# Binding a Helix-Turn-Helix Regulator with a Nanobody

The target was a helix-turn-helix transcriptional regulator from Enterobacteriaceae: MTGFELRLWRRGFDWSQERAAEELGISVRSYITYESHEPPRIIALAALALEKKVNGRSDTDFLKWRQEHKLTQTNAAKMLGVSLRCYIDYEKIKAPYFACLAIHALEGANKFLI

The starting binder was this nanobody, numbered sequentially along its chain: EVQLVESGGGVVQPGGSLRLSCAASGFTFDNAALYWYRQAAGIERELIASIFYSGRTYYVDSVKGRFTISRDNSENTMYLQMNSLRAEDTGLYYCAALAIVILGPGVPTVKTYWGQGTLVTVSS

Computed backbone of the complex, before any changes:
């Protein structure tokens, strides 16, 4: 996802940048930066989850999610496009809302064999 | 393999209408955001319309009220109805799909797939 495609995603909702940042659970400063550059994978995933009106429950249990998918913490971090430290914090401390959205987006992923 | 194929382009007089189609194979539109872009000679591709999984649509101001984007997920096809065509609408029209994909054992990525384009010429 490019920053331009993220802008199109936001405009499809008729949202201001401030509103889009609120819906993702990030600062408006970060959101503006992402529209000007490439957003992180986890933000791109979160944006696509909002498109499907998937309610990324703020109480998402990342440990349970990882164990159900038989993932190591390292591989779960790779899937989300975050550092291992960030992923470990998501399991131990309340995760940011965009992270909760991102894992729900993975439920609808298109799978292709190489 | 993933393919997007546009069709329905051609030559039309100003004020005329065309209907473009975009058919996908090798993947389904069910979880994709879909776009129409156009490219006039010497300029970058520009977005003209988008339609999301939910059916929400977006149009740039220059085509709003004249163009209608739609999708038929059962046919895996997207459409662009273009009415009241103008000379400035001349260009190569691309469909695009933005989806979350997992390629083999790799990590999930957000990927954009592009068609090859269909030419629309508006001339008197």
């Amino acid at each position: 996802m490019t920053g331009f495609e993220l802008r199109l995603w936001r405009r499809g909702f008729d949202w201001s940048q401030e509103r889009a940042a609120e819906e993702l659970g990030i600062s408006v400063r970060s959101y503006i930066t992402y529209e000007s550059h490439e957003p992180p994978r986890i933000i791109a995933l979160a944006a696509l989850a909002l498109e499907k009106k998937v309610n990324g429950r703020s109480d998402t249990d990342f440990l349970k999610w990882r164990q159900e998918h038989k993932l190591t913490q390292t591989n779960a971090a790779k899937m989300l496009g975050v550092s291992l430290r960030c992923y470990i914090d998501y399991e131990k401390i309340k995760a940011p809302y965009f992270a909760c959205l991102a894992i729900h987006a993975l439920e609808g992923a298109n799978k292709f064999l190489i | 393999e993933v393919q997007l194929v546009e069709s329905g382009g051609g030559v039309v007089q100003p004020g005329g209408s065309l209907r473009l189609s975009c058919a996908a194979s090798g993947f389904t539109f069910d979880n994709a955001a879909l776009y129409w872009y156009r490219q006039a000679a010497g300029i970058e591709r520009e977005l003209i319309a988008s339609i999301f999984y939910s059916g929400r649509t977006y149009y740039v101001d220059s085509v709003k009220g004249r163009f209608t984007i739609s999708r038929d997920n059962s046919e895996n096809t997207m459409y662009l109805q273009m009415n009241s065509l103008r000379a400035e609408d001349t260009g190569l029209y691309y469909c695009a799909a933005l989806a979350i994909v997992i390629l083999g054992p790799g990590v999930p990525t957000v990927k954009t797939y592009w068609g090859q384009g269909t030419l629309v010429t508006v001339s008197s």

All structures and binding outcomes described here were computed predictions, not measurements.

## CDR2 beside the target's Glu51

The first candidate carried histidine in place of Phe52 and isoleucine in place of Tyr53. Phe52 had rested on the target's Gly12 and Glu51, and Tyr53 on its Lys52. Together, the mutations left the binder's predicted hold tighter, and the candidate became the parent, the design on which further mutations were made.

In a shifted pose, His52 hydrogen-bonded to the target's Glu51 and the backbone of its Gly12 and Phe13, while the Ile53 backbone also bonded to Glu51. A polar ring probably suited these partners, although neither mutation was tested alone.

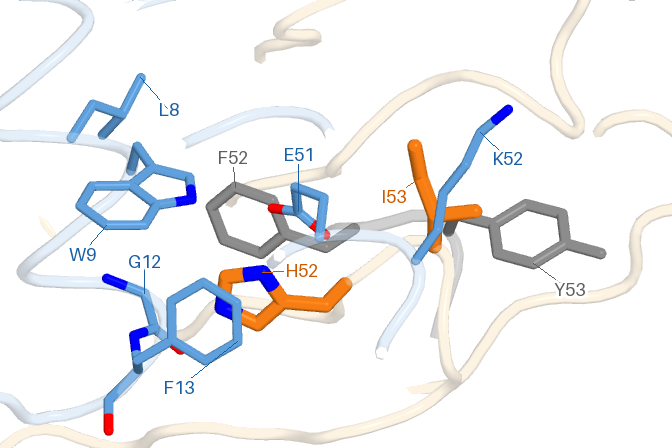
Histidine and isoleucine in place of Phe52 and Tyr53 near target Gly12, Phe13, Glu51 and Lys52, with old side chains gray, new ones orange and target residues blue. Throughout, dashed lines are the polar contacts of just the one model drawn; the discussion ignores those that don't recur across predictions.

## CDR3 along the target's Ala109 and Arg41

Next came arginine in place of Ile102, which lay against the target's Ala109 and Phe112. The modelled grip loosened, and the parent was kept. Arg102 only grazed the target's Asn110 and Phe112, suggesting that a long, charged side chain fitted this largely nonpolar patch poorly.

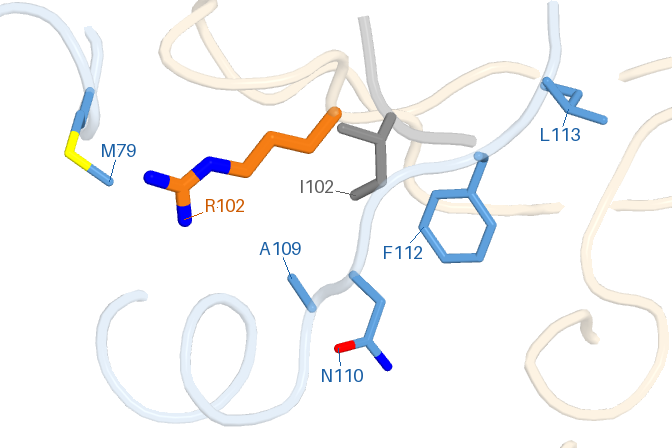
Arginine in place of Ile102, near target Ala109, Asn110 and Phe112.

Phenylalanine in place of the same Ile102 was then paired with tyrosine in place of Val107, which touched the target's Arg41 and Met79. Once both mutations were made, the predicted interaction was strengthened, and both were carried forward. Phe102 met the target's Ala109 and Leu113, while Tyr107 and the backbone of the binder's Pro108 hydrogen-bonded to target Arg41. Either mutation could have supplied the gain.

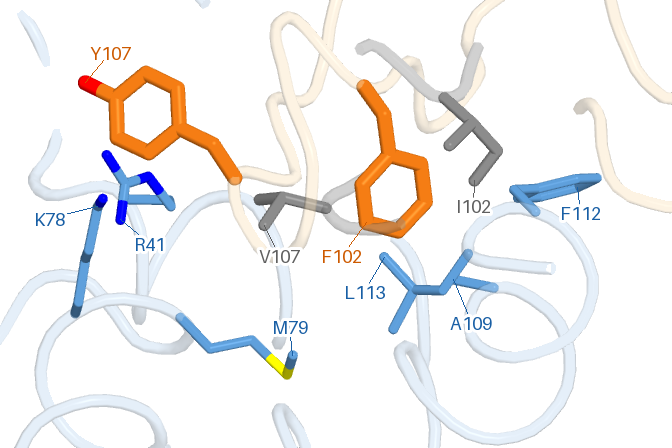
Phenylalanine and tyrosine in place of Ile102 and Val107, near target Arg41, Met79, Ala109 and Leu113.

Glutamine was put in place of Tyr107, which both leaned on and bonded to the target's Arg41. The computed affinity was lower than the parent's, so tyrosine stayed. Gln107 scarcely reached the target's Arg41 and Lys78, so a flexible amide apparently could not stand in for the ring and its hydroxyl.

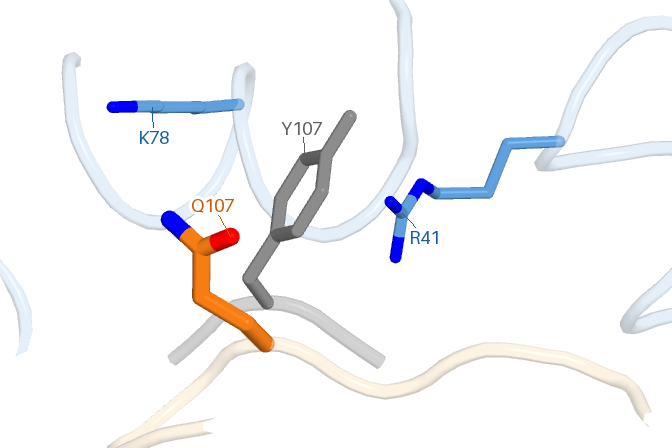
Glutamine in place of Tyr107, near target Arg41 and Lys78.

The next candidate had valine in place of Pro108, which contacted the target's Met79 and Leu106 and bonded through its backbone to target Arg41. Following this mutation, the target was expected to be bound better, and the candidate became the parent.

Val108 kept the same partners, but the pose moved. The binder's Asn31, Leu47 and His52 gained contacts with the target's Gly108, Phe4 and Leu8, respectively, and His52 left target Gly12. Releasing proline's backbone constraint may have allowed the binder to settle differently.

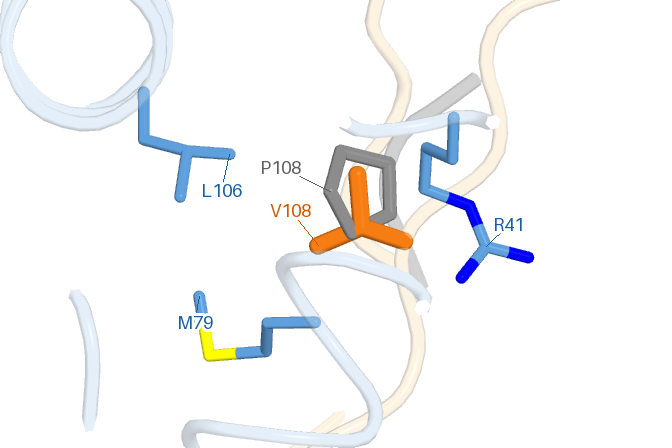
Valine in place of Pro108, near target Arg41, Met79 and Leu106.

## CDR2 and CDR1 at the target's Glu51 and Leu8

Arginine was tried in place of Ser54, whose side chain and backbone both hydrogen-bonded to the target's Glu51. This left the predicted hold far looser, and serine was retained. No reliable pose emerged. Although arginine could complement glutamate's charge, it was probably too large for the site.

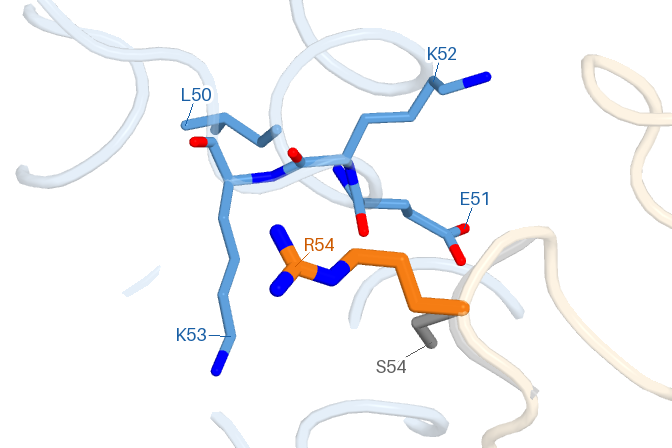
Arginine in place of Ser54, laid onto the parent's pose near target Glu51, Lys52 and Lys53.

Histidine was put in place of Tyr35, which rested on the target's Leu8. The modelled grip loosened greatly, and the mutation was dropped. In the altered pose, His35 had no lasting target contact, and the binder's Leu47 lost the target's Phe4 and Leu8. The smaller, more polar ring seemed unable to support this hydrophobic cluster.

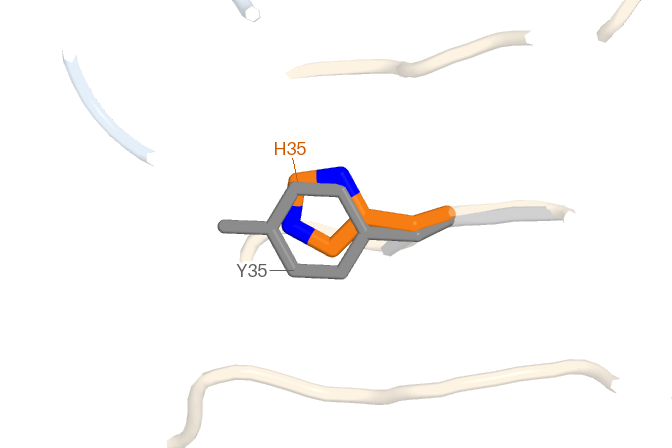
Histidine in place of Tyr35, with the parent laid onto the new pose and no target residue close enough to draw.

## CDR3 around the target's Met79

Another candidate combined histidine in place of Phe102 with asparagine in place of Thr112. Phe102 now lay among the target's Met79, Leu106, Ala109, Asn110 and Leu113, and Thr112 hydrogen-bonded to its Glu5. With both mutations made, the predicted interaction was severely undermined, and neither was kept. The complex could not be modelled with confidence, and disruption at either site might have been responsible.

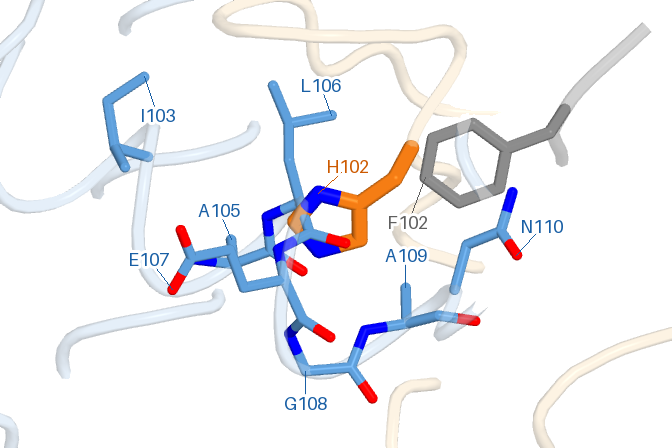
Histidine in place of Phe102, laid onto the parent's pose near target Leu106, Ala109 and Asn110.

Leucine was introduced in place of Gly106, which only brushed the target's Asn75, Lys78 and Met79. The computed affinity fell, so glycine remained. The leucine reached the target's His69, Leu71, Met79 and Asn110, but the binder moved, breaking the bond from its Asn31 to target Gly108 and the contact of its Leu47 with target Phe4. Those losses may have outweighed the added packing.

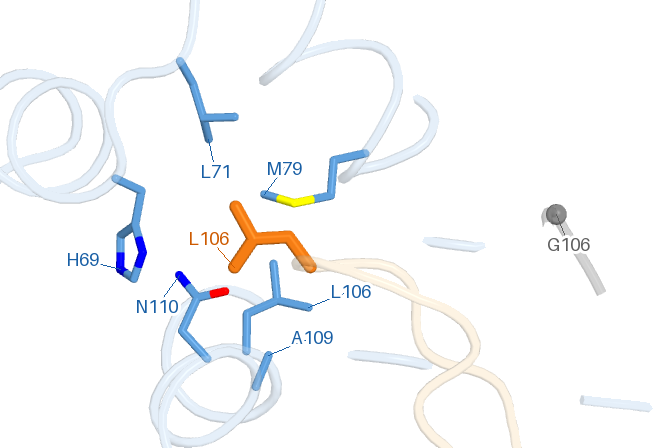
Leucine in place of Gly106 near target His69, Leu71, Met79 and Asn110, with the parent laid onto the new pose.

## The target's Leu8 and Met79 patches

Asparagine was next placed at position 35, in place of the tyrosine that lay on the target's Leu8. After this mutation, the target was expected to be bound far worse, and the parent stood. No dependable pose was found; presumably the short, polar amide could not reproduce the ring's packing.

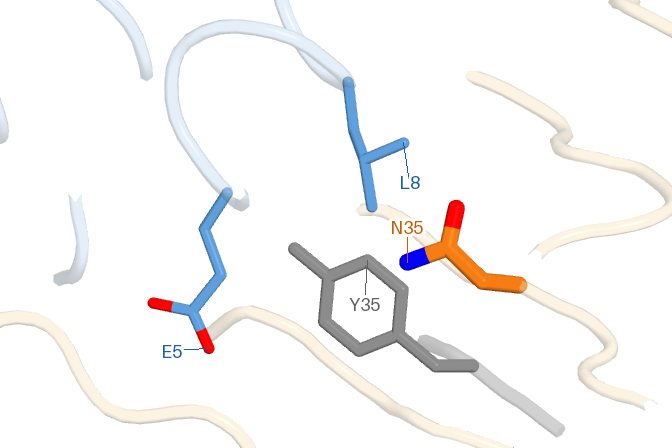
Asparagine in place of Tyr35, near target Glu5 and Leu8.

Asparagine was also tried in place of Phe102, whose partners included the target's Met79, Ala109 and Leu113. It left the predicted hold about as it was, and was not adopted. Asn102 bonded to the backbone of target Leu106 and touched target Asn110, while the binder's Pro105 gained the target's Leu71, Asn75 and Met79. These contacts may have compensated for the missing ring.

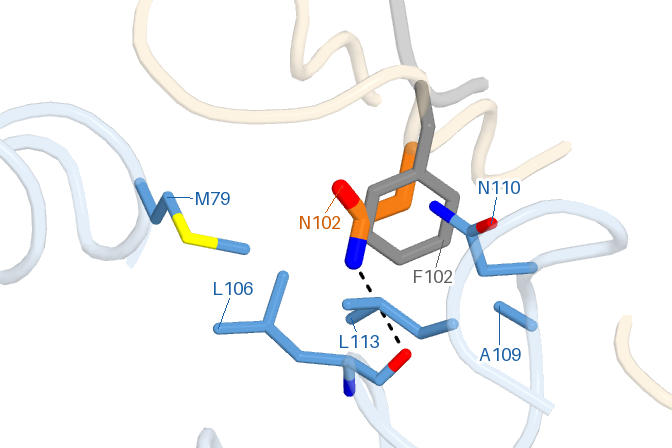
Asparagine in place of Phe102, near target Met79, Leu106 and Asn110.

Phenylalanine in place of Arg56 was combined with leucine in place of Val108. Arg56 had covered the target's Gly12 and Phe13, and Val108 had engaged its Arg41, Met79 and Leu106. The modelled grip neither tightened nor loosened appreciably, and the parent was retained. Phe56 still touched target Gly12, and Leu108 lay against target Arg41 and Met79, though without the backbone bond. Enough packing apparently survived.

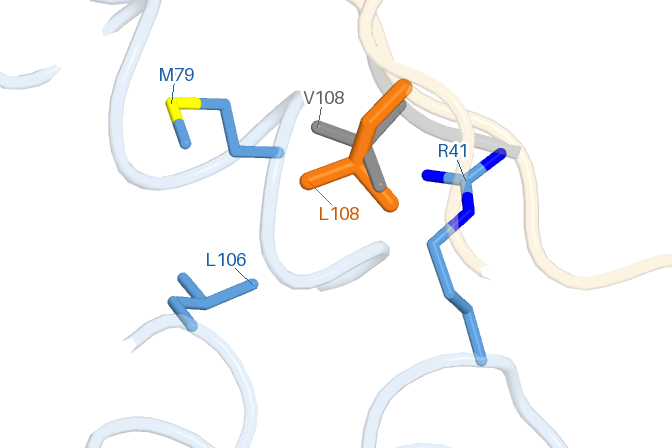
Leucine in place of Val108, near target Arg41, Met79 and Leu106.

Arginine was put in place of His52, which sat against the target's Leu8 and Glu51. Once this was done, the predicted interaction was badly weakened, so histidine stayed. There was no trustworthy pose to inspect, but a space that had accepted phenylalanine and histidine may have been too confined for arginine.

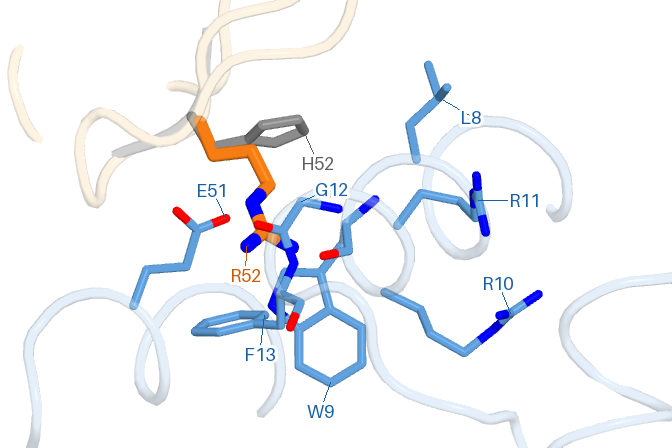
Arginine in place of His52, laid onto the parent's pose near target Leu8, Gly12 and Glu51.

The next mutation put histidine in place of Gly106, at the fringe of the target's Asn75, Lys78 and Met79. The computed affinity was about the same, and the parent was unchanged. His106 rested on the target's Leu71 and Asn75 without the shift in pose seen with leucine, which may explain why it was tolerated.

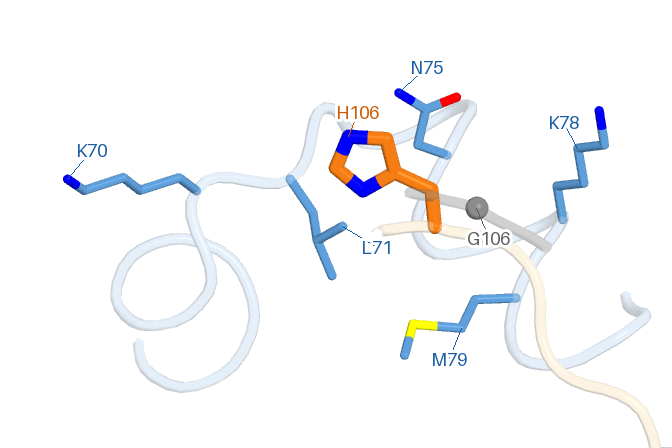
Histidine in place of Gly106, near target Leu71 and Asn75.

Valine was then tested in place of Tyr35, the partner of the target's Leu8. Following this mutation, the target was predicted to be bound far worse, and tyrosine was kept. No convincing pose was obtained. Taken with histidine and asparagine, the result suggested that the position needed tyrosine's size and that hydrophobicity alone was insufficient.

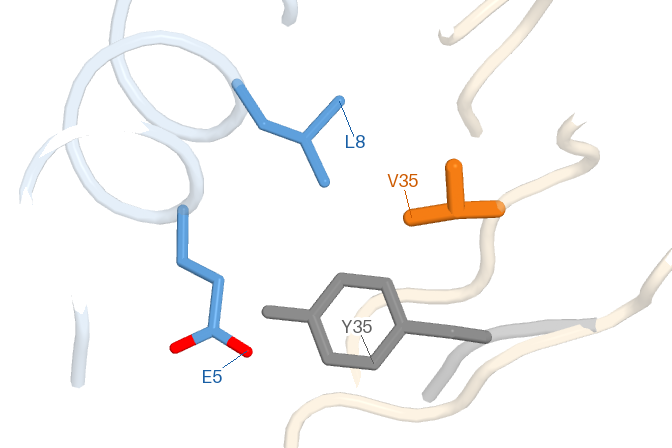
Valine in place of Tyr35, near target Glu5 and Leu8.

## CDR2 and CDR3 across the target's surface

One candidate carried lysine in place of Arg56 and isoleucine in place of Leu98. Arg56 had contacted the target's Gly12 and Phe13, and Leu98 its Met1 and Glu5. The pair left the predicted hold much looser and was discarded.

Lys56 only skimmed target Phe13, Ile98 lost target Met1, and in the shifted pose the binder's His52 and Ile53 left target Leu8 and Leu48. Charge and hydrophobicity were conserved, so shape probably mattered at one or both positions.

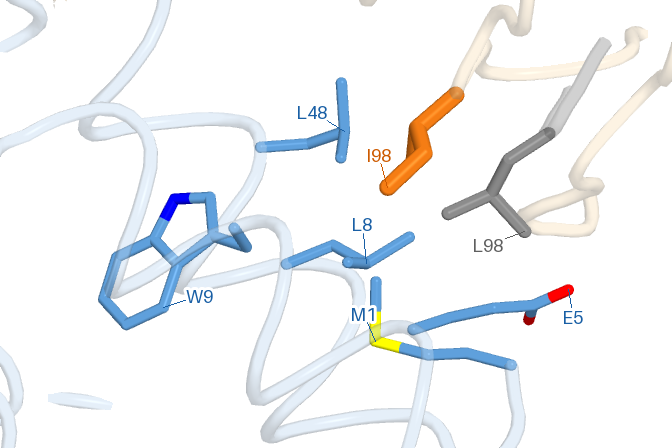
Isoleucine in place of Leu98, near target Met1, Glu5 and Leu8.

Isoleucine was put back in place of Phe102, which touched the target's Met79, Leu106, Ala109, Asn110 and Leu113. The modelled grip tightened, and this candidate became the parent.

Ile102 kept the target's Met79, Ala109 and Leu113, while the binder's Tyr35 and Val108 gained packing against target Glu5 and Arg41, respectively. The compact, nonpolar side chain may have let the rest of the interface sit closer. This hinted that the earlier paired gain owed more to Tyr107, although the pose had since changed.

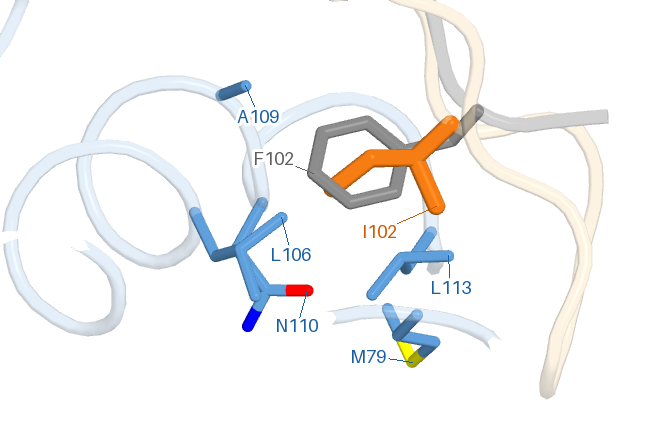
Isoleucine in place of Phe102, near target Met79, Ala109 and Leu113.

Serine in place of Arg56 was paired with isoleucine in place of Val108. Arg56 had lain on the target's Gly12 and Phe13, and Val108 on its Arg41, Met79 and Leu106. Once both mutations were made, the predicted interaction was greatly undermined, and the parent was kept.

Ser56 merely grazed target Lys53, and Ile108 met target Arg41, Leu45 and Met79 without the backbone bond. The binder's Tyr35 also lost target Glu5 and Leu8, a plausibly costly change that could not be assigned to either mutation.

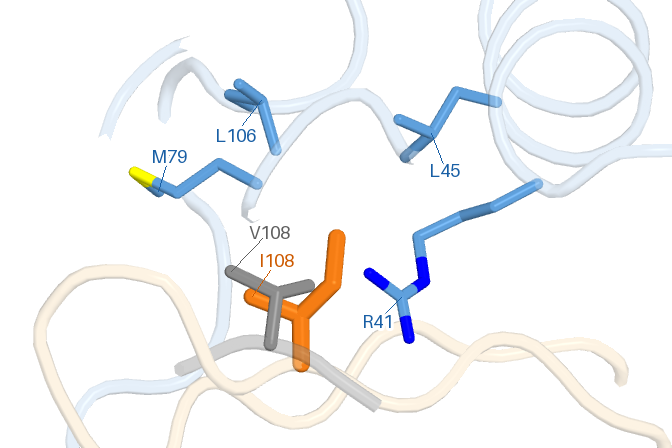
Isoleucine in place of Val108, near target Arg41, Leu45, Met79 and Leu106.

## The whole interface

The best design differed from the start by His52, Ile53, Tyr107 and Val108. Its interface was modelled with confidence, and it was predicted to bind far better than the starting nanobody.

Its sequence was: EVQLVESGGGVVQPGGSLRLSCAASGFTFDNAALYWYRQAAGIERELIASIHISGRTYYVDSVKGRFTISRDNSENTMYLQMNSLRAEDTGLYYCAALAIVILGPGYVTVKTYWGQGTLVTVSS

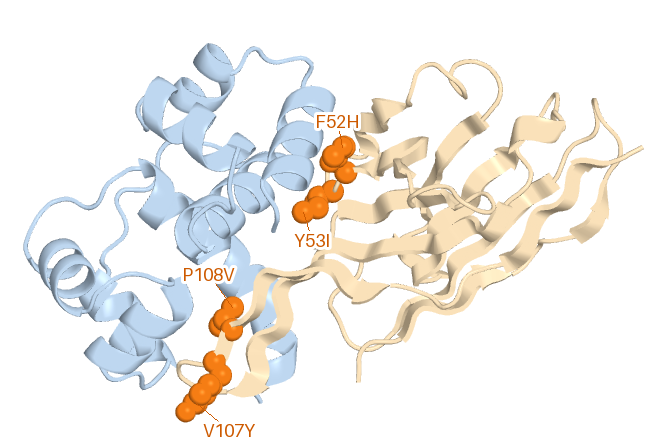
The final complex, with the target pale blue, the binder pale orange and the side chains that differ from the start as orange spheres.

The predictions favored a binder that covered the target's Leu8 with large side chains, notably Tyr35 alongside Leu47 and Tyr58, and surrounded its Glu51 with a compact polar ring at 52, an aliphatic residue at 53 and a small hydrogen-bonding residue at 54. In CDR3, they favored aliphatic packing by Leu98, Ile100, Ile102, Val108 and Val110, with hydrogen bonds from the Val108 backbone to target Arg41 and from Thr112 to target Glu5. Tyrosine was preferred to glutamine at binder position 107, although it was not among the final contacts.

The predictions argued against arginine at binder positions 52, 54 and 102, smaller residues at 35, leucine at 106 and proline at 108. Asparagine at 102 and histidine at 106 were tolerated without benefit. The binder's Arg56, Leu98 and Thr112 were changed only in paired mutations, so the case for keeping each was less certain.